Q: What is the target?

A: It is a betaproteobacterial enzyme of the catechol 2,3-dioxygenase-like lactoylglutathione lyase family, or possibly one domain of it. The binder is a nanobody. All structures here are modeled, so every effect on binding is a prediction, not a measurement.

Q: These are the sequences, each numbered sequentially without antibody numbering.

Target: MNPLSASSVTCMLPVKDLDRARRFYEDALGLEPLGAKPDGKFIYRCGGTELALFPKPEGTKAEHTAVSFRVDHISESVAALKKRGVRFADYDFPGLKTVEHVCVLGSEKAAWFEDPEGNILCLHEDIA

Starting nanobody: EVQLVESGGGLVQAGGSLRLSCVASGINIGDRALAWYRQPPGNERDWVATILRDVSGQADSVKGRFTVSRDNAKNTLYLQMNSLEPEDTATYYCWDFKSKIWGQGTLVTVSS

Structure prediction before any mutation:
């Protein structure tokens, strides 16, 4: 028996300013809003999952990637998001270098950015 | 002021394991790009591994044998070294890319 293997996941992200965050996730990222819940969360459909923004006055203290979006063609996705105002991080360290904002990490390509609330987000593309 | 203090080096037989520590002060290692380098006797410093947040990379010569990690509560960077070979003999340094500060180094000697 696999208790949760058929269950959907909801990603929970803290935000200081829900209106500001919604503009980013809707206008810049283009996520489909599903609406507010009675407890004040705001939900987006994201492929086969959901992404929920919840108000938290202090925001996030997380120092890790909170959510990574899987994409088929990462360079095209980076270009599209840049046109919508997303700013990607660039790194130039041994073993962690970005070229046109994309870093190759063994079996995947990755590109990092932040929402206006300080959550660290990523795009990734799997490589064979 | 940024300080990095390595420890955990020593003499170990080939095939053995050792864990190095780098205790940092003056920075919060959790949001920082940090690295391990090593300097074999009579040679230049070589890059070993880099860590930034939850992402890391390793030199090909140590891939699969060495793992870089950190403990944010102790503000400490680690290098777990497994399956050590005599060619791993070196002084190991931690490095902060932003401040450009080296630690003092810790010597690892791998005997055959």

Where is the site?

A: The nanobody covers a target loop bearing Tyr91, Phe93, Pro94, Gly95 and Leu96, another around Glu63 and His64, and strand residues Leu105, Trp112 and Ile120. Mutations are always in the nanobody.

Q: What does Gly57 to Ser, in CDR2, do to binding?

A: Predicted binding becomes stronger. Glycine only grazes target Gly95, whereas serine rests against it and hydrogen bonds to its backbone, plausibly securing that loop. This variant becomes the working design.

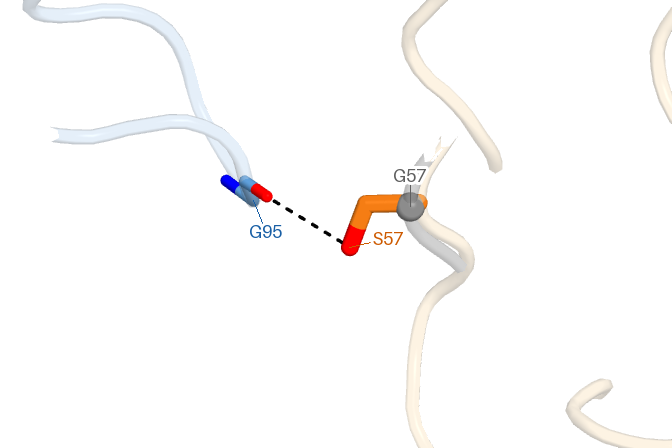
Gly57 to Ser beside target Gly95, with the old side chain gray, the new one orange and target residues blue. These views use one predicted model apiece and draw its polar contacts as dashes; the text counts only contacts that most of the models share.

Q: Is Leu52 to Ser, also in CDR2, an upgrade over the working design?

A: No, it is a large predicted downgrade. Leucine lies against target Tyr91 and Leu96, while serine hardly reaches them or Phe93. Binder Arg53 also leaves target Glu63. A small polar residue probably leaves this hydrophobic patch underfilled.

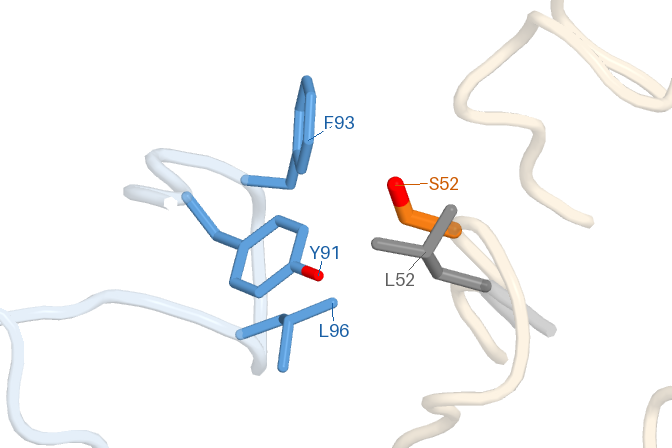
Leu52 to Ser with target Tyr91, Phe93 and Leu96.

Q: Does Phe97 to Trp, in CDR3, strengthen the hold?

A: No, modeled binding gets much weaker. Both rings meet target Phe93 and Pro94, but binder Arg53 loses its hydrogen bond to target Tyr91. The larger ring may shift the fit.

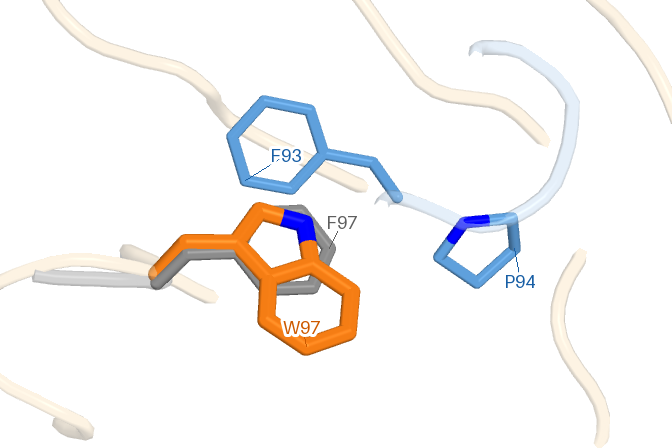
Phe97 to Trp with target Phe93 and Pro94.

Q: Following Asp54 to Gly and Val55 to Thr in CDR2, how does the variant compare?

A: It is predicted to bind far worse. Asp54 touches target His64 and hydrogen bonds to Thr65; glycine instead makes a backbone bond with Glu63. Thr55 keeps target Trp112 but trades Leu105 for Leu96. Binder Arg53 also loses its Tyr91 bond. Either mutation could be responsible.

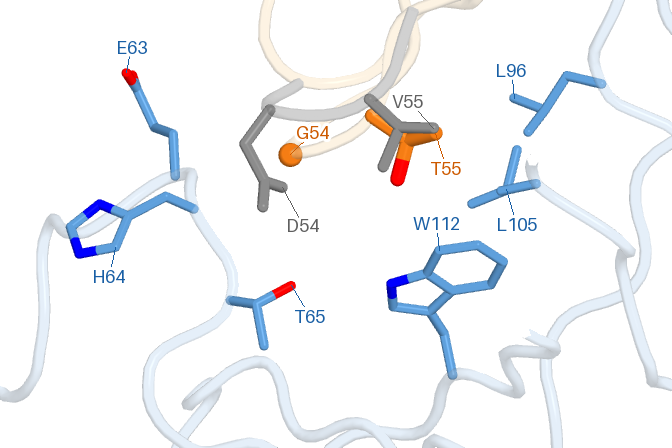
Asp54 to Gly and Val55 to Thr with target Glu63, His64, Thr65, Leu96, Leu105 and Trp112.

Q: What consequence do Leu52 to Gln and Ser57 to Ile have?

A: Computed binding becomes much weaker. Glutamine keeps leucine's partners and adds target Phe93, but brings a polar amide into hydrophobic surroundings. Isoleucine reaches target Leu105 but cannot hydrogen bond to Gly95. Both costs are plausible, and a new salt bridge from binder Arg53 to target Glu114 does not rescue the variant.

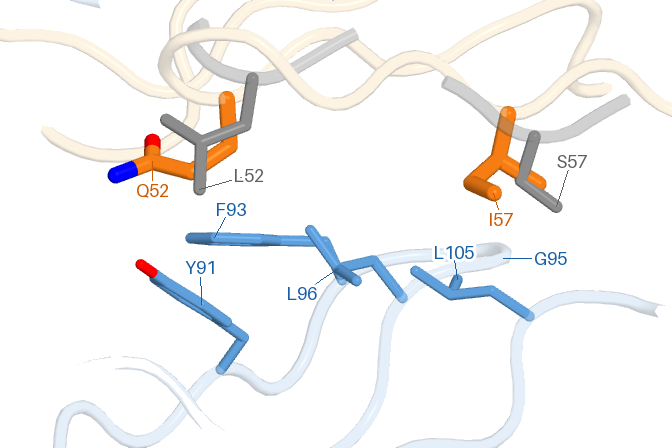
Leu52 to Gln and Ser57 to Ile with target Tyr91, Phe93, Gly95, Leu96 and Leu105.

Q: Are Thr50 to Ala and Ser57 to Thr, in CDR2, an upgrade?

A: No, they are a large predicted downgrade, with a pose too uncertain to interpret. The original residues hydrogen bond to the target backbone at Pro94 and Gly95. Alanine lacks the necessary hydroxyl and threonine adds bulk, but neither can be singled out.

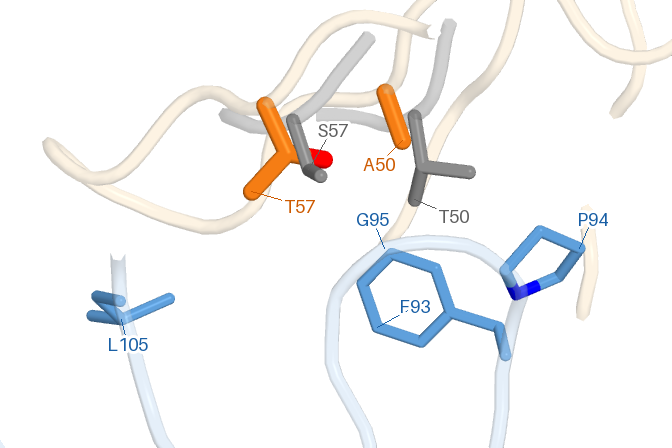
Thr50 to Ala and Ser57 to Thr with target Phe93, Pro94, Gly95 and Leu105.

Q: Does Gly30 to Lys, in CDR1, strengthen the hold?

A: No, predicted binding stays roughly where it was. Lysine lies along target Glu63, which glycine only brushes, but forms no salt bridge. The mutation is not kept.

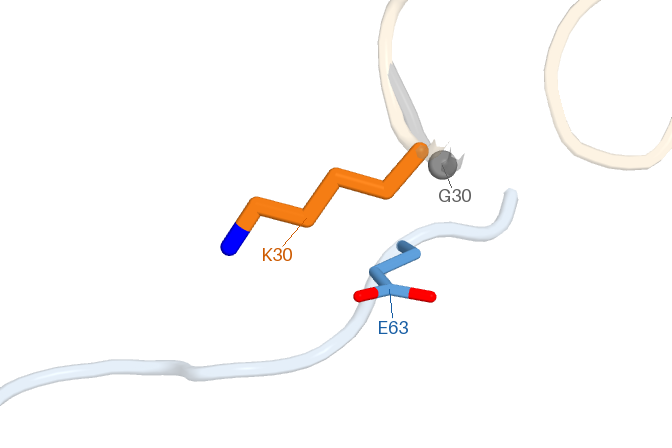
Gly30 to Lys with target Glu63.

Q: How does the variant with Arg53 to Tyr and Asp54 to Glu compare?

A: It is expected to bind comparably and is not adopted. Tyrosine keeps target Glu63 and Ile120 and adds His64, but lacks arginine's bond to Tyr91. The longer glutamate keeps the Thr65 hydrogen bonds and fits more closely against that residue. Gains and losses may cancel.

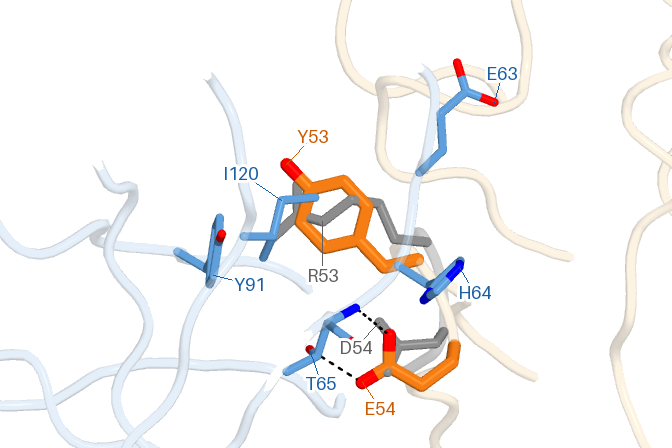
Arg53 to Tyr and Asp54 to Glu with target Glu63, His64, Thr65, Tyr91 and Ile120.

Q: What do Arg32 to Asn in CDR1 and Ser99 to Asn in CDR3 do?

A: Modeled binding becomes stronger. Neither position consistently touches the target before or after, so contacts do not explain the gain. Both mutations join the working design.

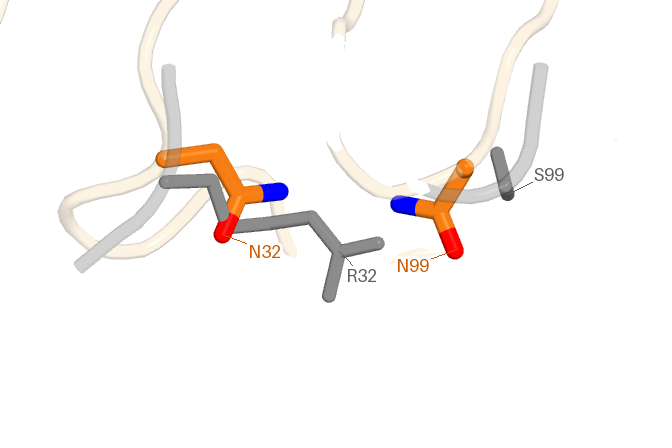
Arg32 to Asn and Ser99 to Asn, with no target residue near enough to draw.

Q: Are Asp54 to Ser and Phe97 to Tyr an upgrade?

A: No, the prediction is a large downgrade. Serine keeps the contacts with target His64 and Thr65, tyrosine keeps Phe93 and Pro94, and binder Arg53 gains a salt bridge to target Glu114. These contacts leave the drop unexplained.

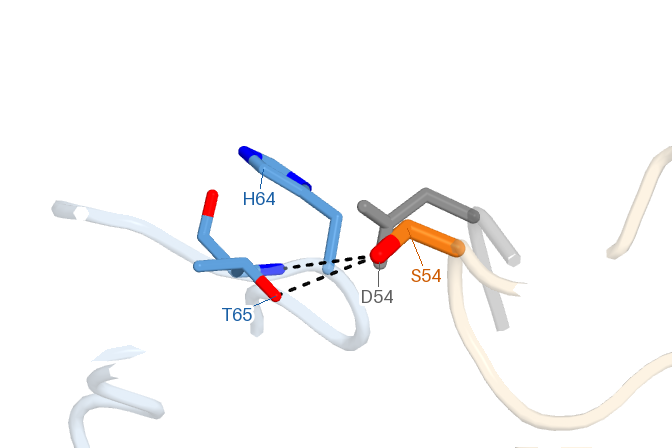
Asp54 to Ser with target His64 and Thr65.

Q: Do Gly30 to Lys and Asp54 to Glu together strengthen the hold?

A: Yes, they strengthen predicted binding. Lysine reaches target Glu63, and binder framework residue Asn72 now rests against it too. Glutamate again adds close contact with Thr65 while keeping the hydrogen bonds. Each appeared earlier in a neutral variant, on a different background, so the credit stays with the pair. Both are carried forward.

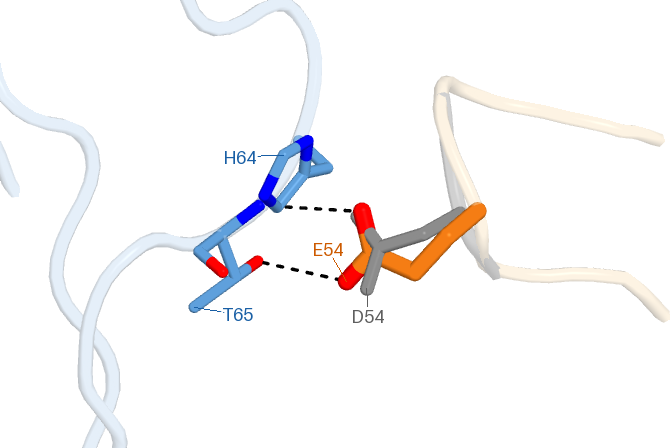
Asp54 to Glu with target His64 and Thr65.

Q: Following Lys30 to Arg and Ala33 to Asn in CDR1, how does the variant compare?

A: It is computed to bind far worse. Arginine gains a salt bridge with target Glu63, but asparagine puts a larger, polar group against Phe93, where alanine sat. Binder Val55 also loses target Trp112. Crowding at Phe93 is one possible cause.

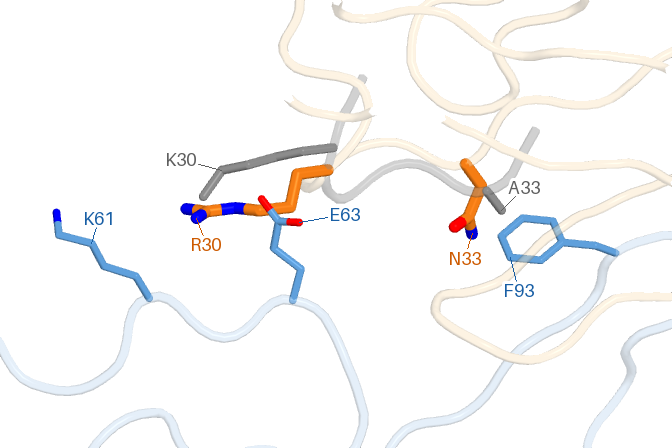
Lys30 to Arg and Ala33 to Asn with target Lys61, Glu63 and Phe93.

Q: What consequence does Arg53 to Leu have?

A: Predicted binding becomes weaker. Leucine keeps target Ile120 but loses His64 and the hydrogen bond to Tyr91. The position seems to benefit from reach and a polar tip, which tyrosine also offers.

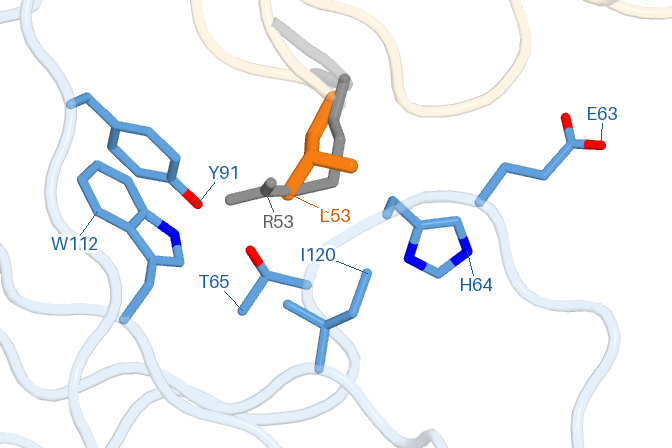
Arg53 to Leu with target Glu63, His64, Thr65, Tyr91, Trp112 and Ile120.

Q: Is Phe97 to Tyr alone an upgrade?

A: No, it is a modeled downgrade. The ring still meets target Phe93 and Pro94, and its hydroxyl gains no hydrogen bond to the target. As with tryptophan, extra size or polarity may fit poorly.

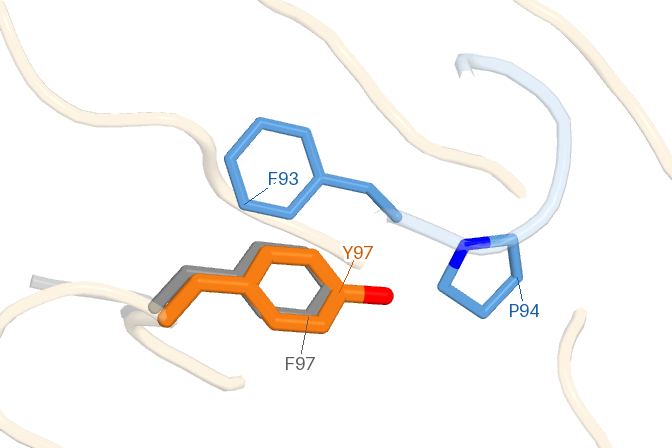
Phe97 to Tyr with target Phe93 and Pro94.

Q: Do Arg53 to Lys and Val55 to Tyr strengthen the hold?

A: No, expected binding gets much weaker. Lysine loses the bond to target Tyr91 and only skims Glu63, Glu114 and Ile120. Tyrosine hydrogen bonds to target Thr65 and Trp112 but abandons Leu105. The new polar contacts, including a salt bridge from binder Lys30 to Glu63, apparently cannot replace the original fit.

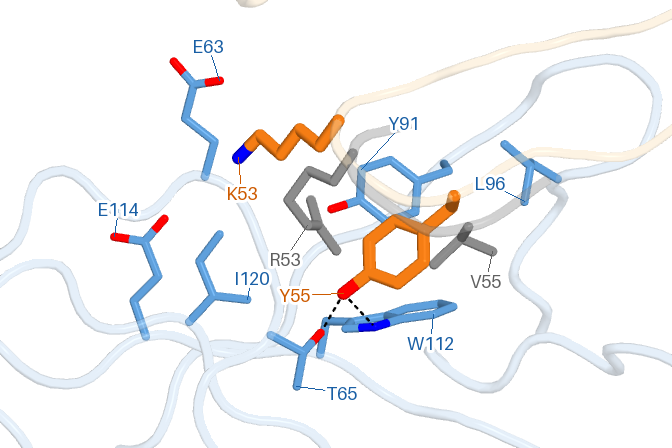
Arg53 to Lys and Val55 to Tyr with target Glu63, Thr65, Tyr91, Leu96, Trp112, Glu114 and Ile120.

Q: How does the variant with Ile29 to Leu in CDR1 and Ser57 to Ala compare?

A: It binds comparably in the prediction and is not kept. Position 29 makes no lasting target contact either way. Alanine still touches target Gly95 without the hydrogen bond, so serine's earlier benefit may owe much to filling a small space.

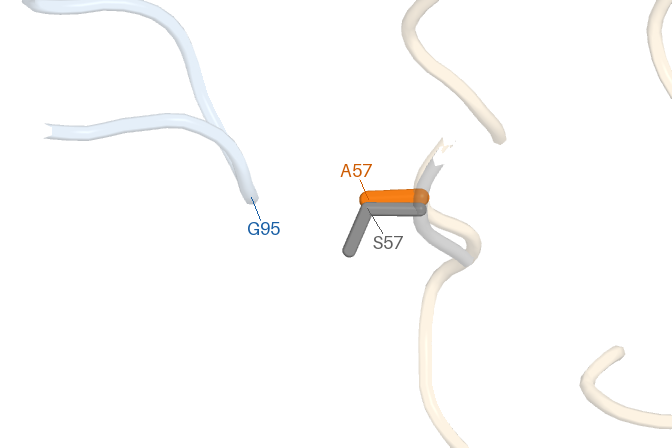
Ser57 to Ala with target Gly95.

Q: What do Lys30 to Arg and Phe97 to Ser do?

A: Predicted binding becomes much weaker. Arginine stays against target Glu63, while serine keeps Phe93 but loses Pro94. Binder Glu54 loosens from target His64 and Thr65, and binder Val55 from Trp112. Losing the ring may unsettle the interface, though arginine could contribute.

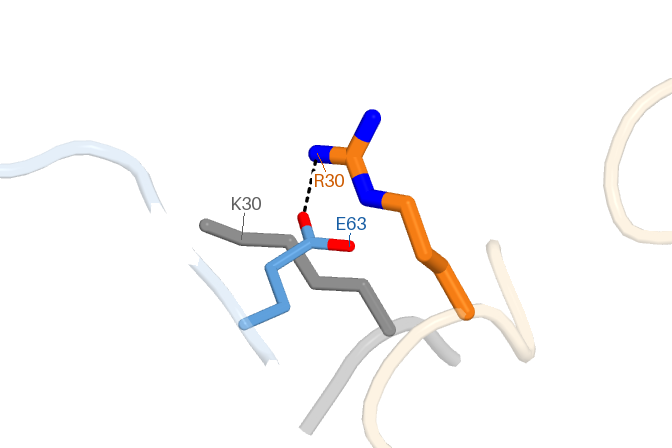
Lys30 to Arg with target Glu63.

Q: Are Val55 to Glu and Phe97 to Tyr an upgrade?

A: No, they are a large computed downgrade. Glutamate keeps target Trp112 but loses Leu105 and brings its negative charge near Glu108. Tyrosine keeps the ring contacts. The drop exceeds that for Tyr97 alone, suggesting that repulsion and lost hydrophobic contact add a cost.

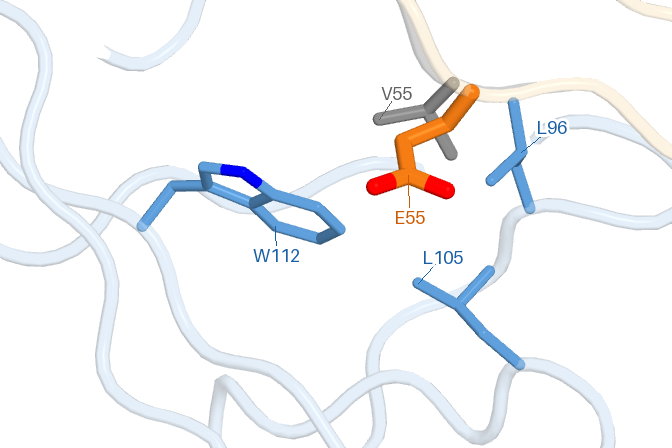
Val55 to Glu with target Leu96, Leu105 and Trp112.

Q: Does Glu54 to Phe strengthen the hold?

A: No, modeled binding gets weaker. The ring leaves target His64 and Thr65 for Ala89, Tyr91, Trp112 and Ile120, and binder Arg53 swaps its Tyr91 bond for a salt bridge to Glu114. The added hydrophobic contact apparently does not repay the lost hydrogen bonds.

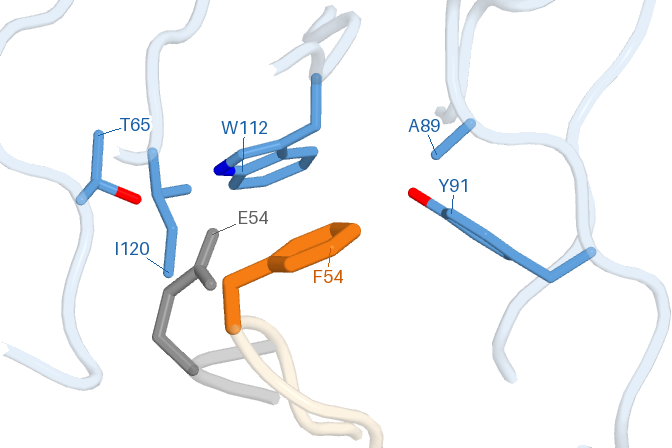
Glu54 to Phe, with the old binder overlaid on the new pose, near target Thr65, Ala89, Tyr91, Trp112 and Ile120.

Q: Which design is best overall?

A: The one carrying Gly30 to Lys, Arg32 to Asn, Asp54 to Glu, Gly57 to Ser and Ser99 to Asn. It is predicted to bind far better than the starting nanobody, with a confidently modeled interface.

Final nanobody: EVQLVESGGGLVQAGGSLRLSCVASGINIKDNALAWYRQPPGNERDWVATILREVSSQADSVKGRFTVSRDNAKNTLYLQMNSLEPEDTATYYCWDFKNKIWGQGTLVTVSS

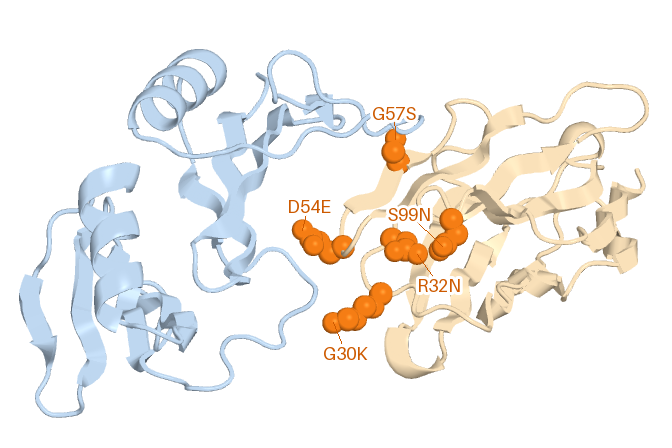
The final complex, target pale blue and binder pale orange, with side chains that differ from the start as orange spheres.

Q: What does this target want from a binder?

A: The predictions favor closely fitting nonpolar side chains: Phe97 against target Phe93 and Pro94, Leu52 against Tyr91 and Leu96, and probably Val55 against Leu105 and Trp112. Binder Ala33 and Trp47 complete the cover over the target's Phe93 loop, Thr50 bonds to its backbone, and a small serine or alanine suits position 57.

On the polar side, they favor a long Arg53 reaching target Tyr91, Glu54 bonding to Thr65, and Lys30 with Asn72 at Glu63. The asparagines at 32 and 99 help as a pair, for unclear reasons.

The models argue against enlarging Phe97, making Leu52 small and polar, or placing negative charge at 55. An extra salt bridge is no reason to give up the existing fit, since every variant that gains one is predicted to bind worse.